Designing a nanobody against a KaiC domain-containing protein

The target is a KaiC domain-containing protein from unclassified Theionarchaea: MYQSEKGNLFIALLQVHYMQYFKTGIKGFDIIMDKGLPDRTTIILHGPPGTGIRVFGQQFVYSGLQLGAHCIYFTSERSSGEIIDDMKFYEWDVEKYVEKKQLTFIDAYTTRYEKSYSQDLDIFKELVWDVGASNQLRLALGKHLEQMAGQKGTEVRCMIDSLSSLFRTENPEDVIDLFEIIQMDAKKYGGIYLFILDKGVHDERLVNTLLYLADGIFDFSTRERGSELEHVMRVQKLKNMIFSTKLIPYIISKEGVVVETTERII

The starting nanobody, numbered sequentially along its chain, is: QVQLVESGGGLVQPGGSLRLSCAASGFTISYSTMIWVRQAPGKGPEWIAYINDNRIRHRDDSTKGRFTISRDNAKNTLYLQMTSLKPEDTALYYCARLDLDYSPKLYRGPGTQVTVSS

Computed backbone of the complex, before any changes:
């Protein structure tokens, strides 16, 4: 390894931080995003209800599991059991991945909202609420990522479902701080991190702050096409990648999100 | 395996000070939320303050300003510095670990008695 001064410079240039990309596993999307998505990236999925942003994120997680990625799913609006059941609708059976700890749920719903979940100490629920779901996510995610730091070449996929639920119950400044901490974790430990943000329900300044901070923004909406509504998405922002800003039609089928591939390449 | 052992309690006069310690083993406190809890005779438990890697919180103003929670991650030890002690601070003090990952749990030690009496 150690050679002449010129040889050391050449080896160092080959070792210059080379951006890795990971295919999403979402039908049609990987053709449009030829390299896949860049590692070390935080992406906001921004859209109204009924546009399938959660299905997109769940599909991304499931495809990652099949490809050997370690996946982390934060859920604050529903229990992890409900998420698993939702994914079964698409025949995305993730229970085996949970059992072997390839998929990790950080469930901020069950301990806070299900009355049957309790421990002997009266203060447990009080502490869980005061600590807050954003701190639960930050601490649990940090622990998991640091434990994985010694496992070279391991792809990480993280789904935060959702930022909108955190803003509803948490101090907005704490949620922004959390987002920035996860961005730092992404740069340090790697991974592709998807965050759900619902359109139309948050303070505009708060939304603009997140959209400015994020490495990527995938915008989901509908458009009129004749007498029917068509689902479309747009990559509005994505650092470290050249991308098209054209609207990308998609459908939601039993196979999940299916992106129409374009054969019309210049 | 997970073990929390408190020390530093005792008898003290009103207005006095005590420093409680909690030695943790079987886990690293740096990724946990660590809490001091007290239970006065005939009353339910009451959390006092907690600390994690970015936050210190007190439950209310009854101890804020008089009690200071801190930790030493290198020694894996949690502390509670108590000053201006009052008779109503008499209680069993114990440390707790709130683990909020896949199977949220609250772990606690056996506690150390603090008695404030003239």

All structures and binding effects here are computed rather than measured, so they may be mistaken.

Q: What does Y50V/N52I/L100Q/Y102S do to the nanobody?

A: This mutant is expected to be a far weaker binder, so the starting design remains the parent sequence. In the parent's CDR2, Y50 hydrogen-bonds to target D130 and N52 to target R138. In CDR3, L100 rests against target V131 and Q136, and Y102 against target F105. Removing two aromatic rings may cost packing, but the mutant cannot be placed reliably, so its contacts are unknown.

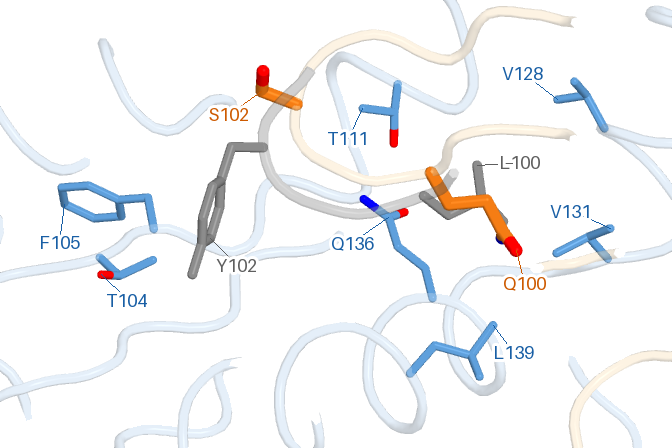
L100Q and Y102S, with old side chains in gray and new in orange, near target F105, V131 and Q136 in blue. Here and below, any dashes link polar atoms that lie close in one sampled model; a bond that most other predictions lack is treated as absent in the text.

Q: How does Y50W/D53E/P104Q/K105I fare?

A: It too is expected to be a much weaker binder and is dropped. The mutations alter Y50, the D53 salt bridge to target R138, the P104 contact with target T111, and the marginal K105. No dependable model of the complex emerges to show which matters most.

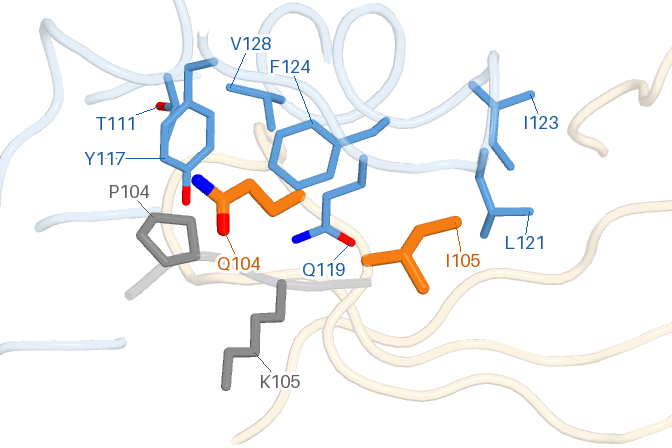
P104Q and K105I laid onto the parent's pose, near target T111, Y117 and F124.

Q: What about N52Q/R55S/L98V/P104G?

A: The prediction is a far weaker binder, and the parent sequence stays. Q52 loses the hydrogen bond to target R138 and G104 loses target T111 and Y117, though V98 still meets target F124 and L127. S55 makes no lasting contact. The nanobody shifts, also breaking Y31's hydrogen bond to target E146. Glycine may loosen CDR3, but its effect is not isolated.

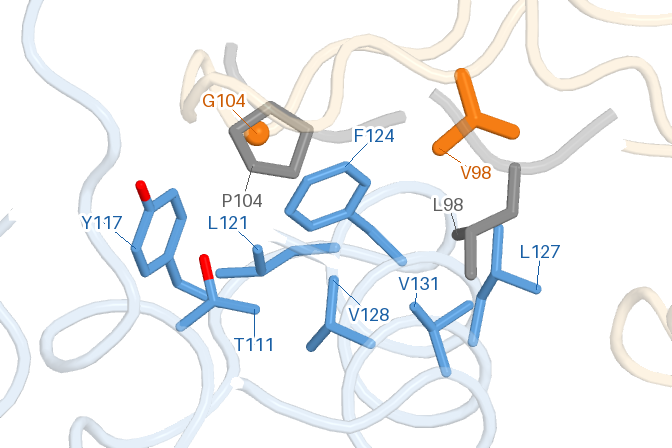
L98V and P104G near target T111, F124 and L127.

Q: What follows from Y31V/N52R/R59Q/Y102Q?

A: A much weaker binder is expected, so nothing is kept. In the parent, Y31 of CDR1 hydrogen-bonds to target E146, and R59 pairs with target E126. The mutant removes that charge and two rings, and could put an arginine beside target R138. These are only possible causes, since its placement is uncertain.

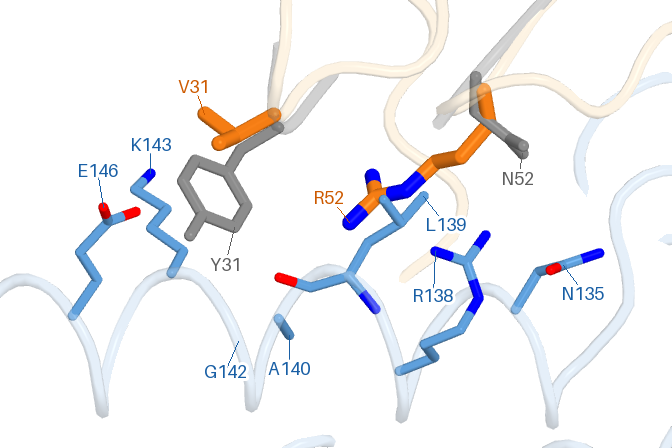
N52R and Y31V laid onto the parent's pose, near target R138, L139 and E146.

Q: Does D99E, in CDR3, make a difference?

A: It is expected to bind about as well as the parent sequence and is not adopted. The longer glutamate forms a salt bridge with target K143, which aspartate only grazes, while framework V37 loses contact with target I123. An added salt bridge need not improve a design.

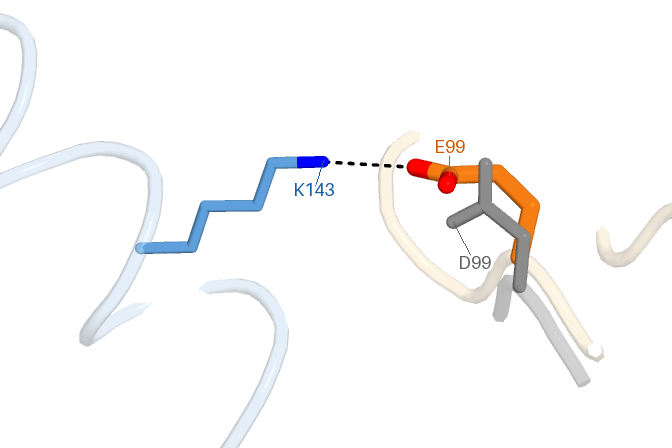
D99E beside target K143.

Q: How does L100F/D101H/P104A compare?

A: Predicted binding is essentially unchanged, and the parent sequence stands. F100 covers target V131 and Q136 as leucine does, but without the backbone hydrogen bond. H101 gives up the salt bridge to target K143, while A104 keeps proline's contacts and adds target F124. The changes may each be minor, or they may cancel.

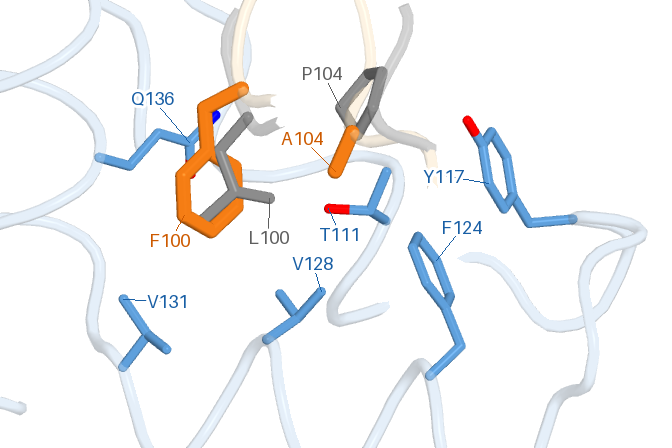
L100F and P104A near target T111, F124, V131 and Q136.

Q: What happens with T28N/Y31W/T33V/Y102F?

A: This mutant is expected to be a stronger binder and becomes the parent sequence. W31 keeps the hydrogen bond to target E146 and spreads along that helix over L139, G142 and K143. V33 settles against target V131, which threonine only brushes, and F102 adds target T104 to its contact with F105. N28 stays out of the interface. Broader nonpolar contact plausibly outweighs the packing lost at binder N52 and N54, though no single mutation can take the credit.

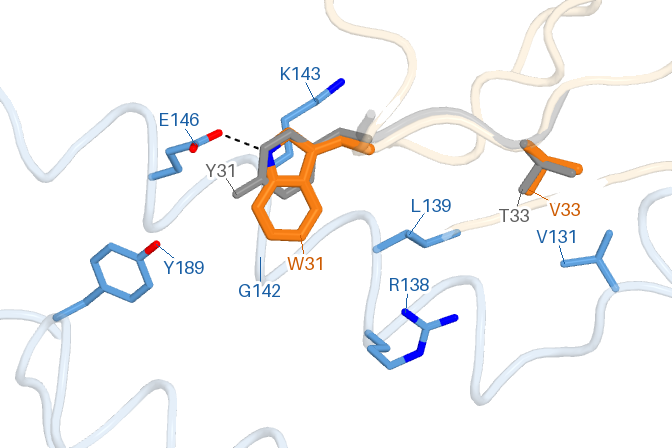
Y31W and T33V near target V131, L139, G142, K143 and E146.

Q: What is the effect of S30M, in CDR1?

A: An equally strong binder is expected, and serine is retained. Serine has no stable partner and methionine only skims target L139, probably burying too little surface to matter. Framework W47 also stops leaning on target D130.

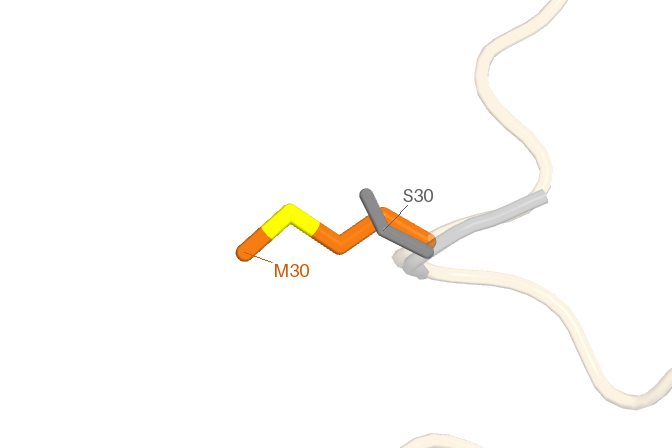
S30M, with no target residue close enough to be drawn.

Q: Where does D101Q/K105N/L106T lead?

A: It is expected to be a weaker binder and is set aside. Q101 trades the salt bridge to target K143 for a hydrogen bond to target H144. T106 sits against target F124, which N105, like lysine, hardly reaches, and binder P104 moves from target T111 to L121. These exchanges do not clearly explain the decline.

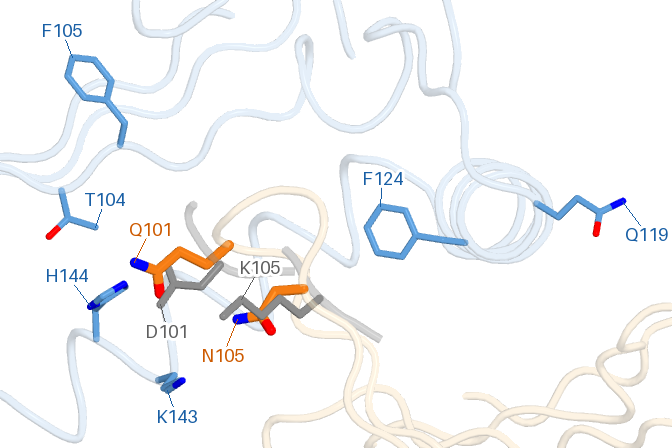
D101Q and K105N near target F124, K143 and H144.

Q: What does D53E do alone?

A: A weaker binder is predicted, so aspartate stays. Both acids form a salt bridge with target R138, and binder N54 even gains a hydrogen bond to target N135. The contacts do not account for the result, although the longer side chain may be costlier to hold in place.

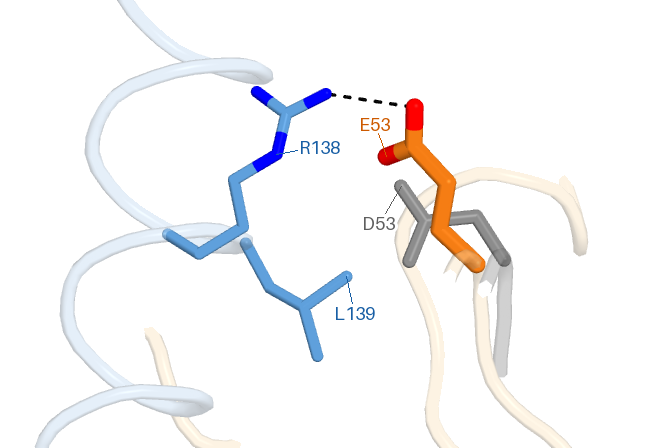
D53E near target R138 and L139.

Q: And D53G/D101S/F102Y/K105S?

A: This mutant is expected to be a weaker binder and is discarded. G53 cannot pair with target R138, and binder N54 loses its hydrogen bond to that arginine. S101 hydrogen-bonds to target K143, Y102 keeps target T104 but loses F105, and S105 remains peripheral. Releasing target R138 and F105 is a plausible cause.

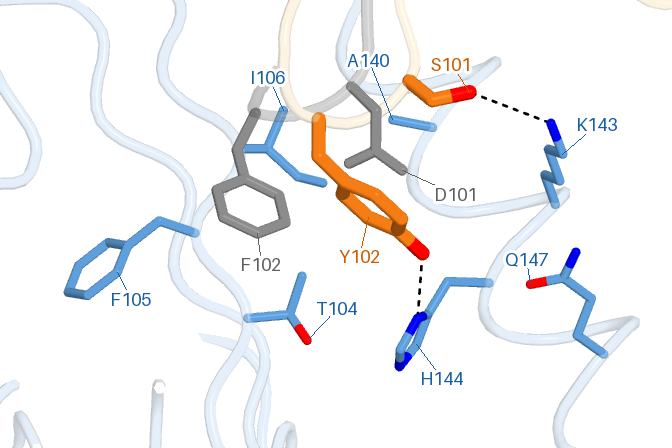
F102Y and D101S near target T104, F105 and K143.

Q: How does S103I, in CDR3, affect the design?

A: It is expected to be a stronger binder, and the mutation joins the parent sequence. Serine makes no consistent contact, whereas isoleucine lies against target D107, T110 and Y117. Neighboring F102 gains a backbone-to-backbone hydrogen bond with target D107, and L100 reaches target L139. The branched side chain probably fills unused space and steadies the loop against the target's strand.

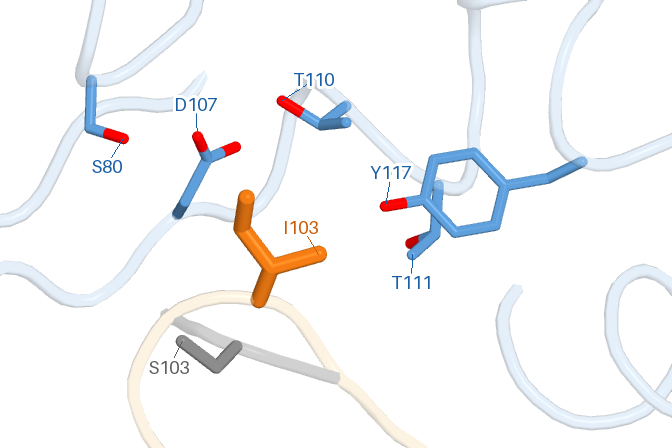
S103I, with the old binder laid onto the new pose, near target D107, T110 and Y117.

Q: What comes of W31D/Y50K/L98F?

A: The mutant is expected to be a weaker binder, leaving the parent sequence in place. D31 gives up most of tryptophan's helix contacts and brings a negative charge near target E146. K50 forms a salt bridge with target D130 but loses the ring's packing there and on target V131. F98 adds contact with target V131, apparently too little to compensate.

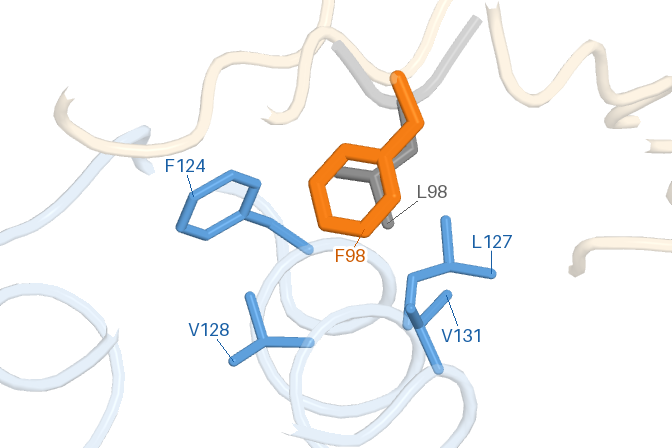
L98F near target F124, L127, V128 and V131.

Q: What does D101S do by itself?

A: It is expected to bind about the same and is not carried forward. A hydrogen bond to target K143 replaces aspartate's salt bridge there and its hydrogen bond to target H144. The charge thus seems dispensable, suggesting that the earlier losses involving position 101 owe more to the accompanying mutations.

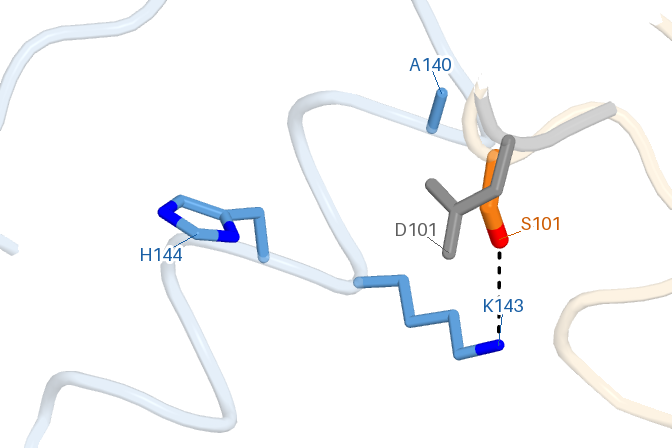
D101S near target A140, K143 and H144.

Q: How does S32N/N52A/P104A turn out?

A: A stronger binder is expected, and all three mutations are kept. A104 preserves contact with target T111 and F124 and adds a backbone hydrogen bond to T111. Unlike proline, alanine has a backbone NH to donate. N32 and A52 touch the target only lightly, but nearby R55 gains salt bridges to target D174 and D177, and D53 nestles against target R138 as N54 loses its hydrogen bond there. The small A52 may let CDR2 resettle. P104A also appears in an earlier neutral mutant, so the credit belongs to the set.

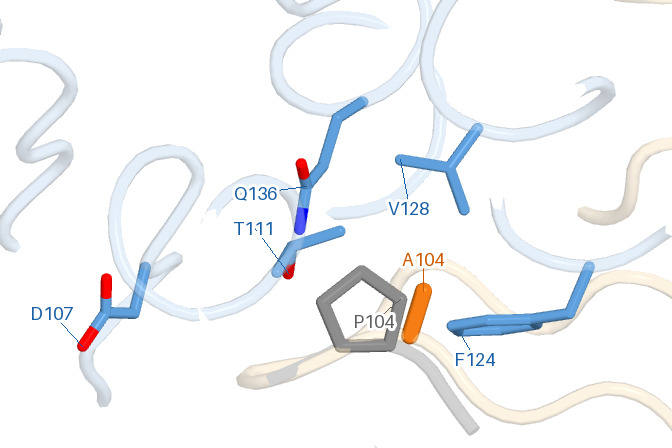
P104A near target T111 and F124.

The best design overall is this last mutant, T28N/Y31W/S32N/T33V/N52A/Y102F/S103I/P104A relative to the start, and it is expected to be a far stronger binder than the starting nanobody.

Its sequence is: QVQLVESGGGLVQPGGSLRLSCAASGFNISWNVMIWVRQAPGKGPEWIAYIADNRIRHRDDSTKGRFTISRDNAKNTLYLQMTSLKPEDTALYYCARLDLDFIAKLYRGPGTQVTVSS

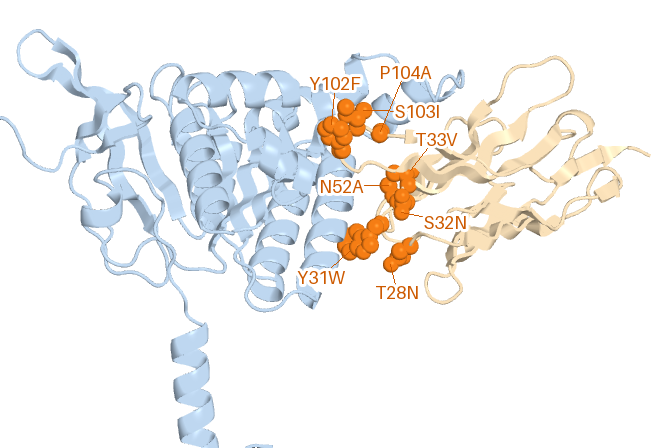
The final complex, with the target in pale blue, the binder in pale orange and the mutated side chains as orange spheres.

The predictions favor broad nonpolar coverage of this target's helices. That means a large aromatic at binder position 31 against target L139 through E146, valine at 33 against target V131, and I35, V37, P45, W47, L98 and L106 around target I123, F124 and L127. In CDR3 they favor phenylalanine at 102 along the target's strand, alanine at 104, and a branched hydrophobic side chain at 103, the only gain traced to a single mutation.

The favored polar contacts come largely from CDR2: Y50 and R57 with target D130, R59 with target E126, R55 with target D174 and D177, and a short acid at 53 with target R138. Binder positions 30, 99 and 101 tolerate the single mutations tried. The predictions argue against lengthening D53 and, less certainly because the evidence comes from combined mutations, against replacing Y50, enlarging residue 52, putting glycine at 53 or 104, or removing the rings at 31 and 102.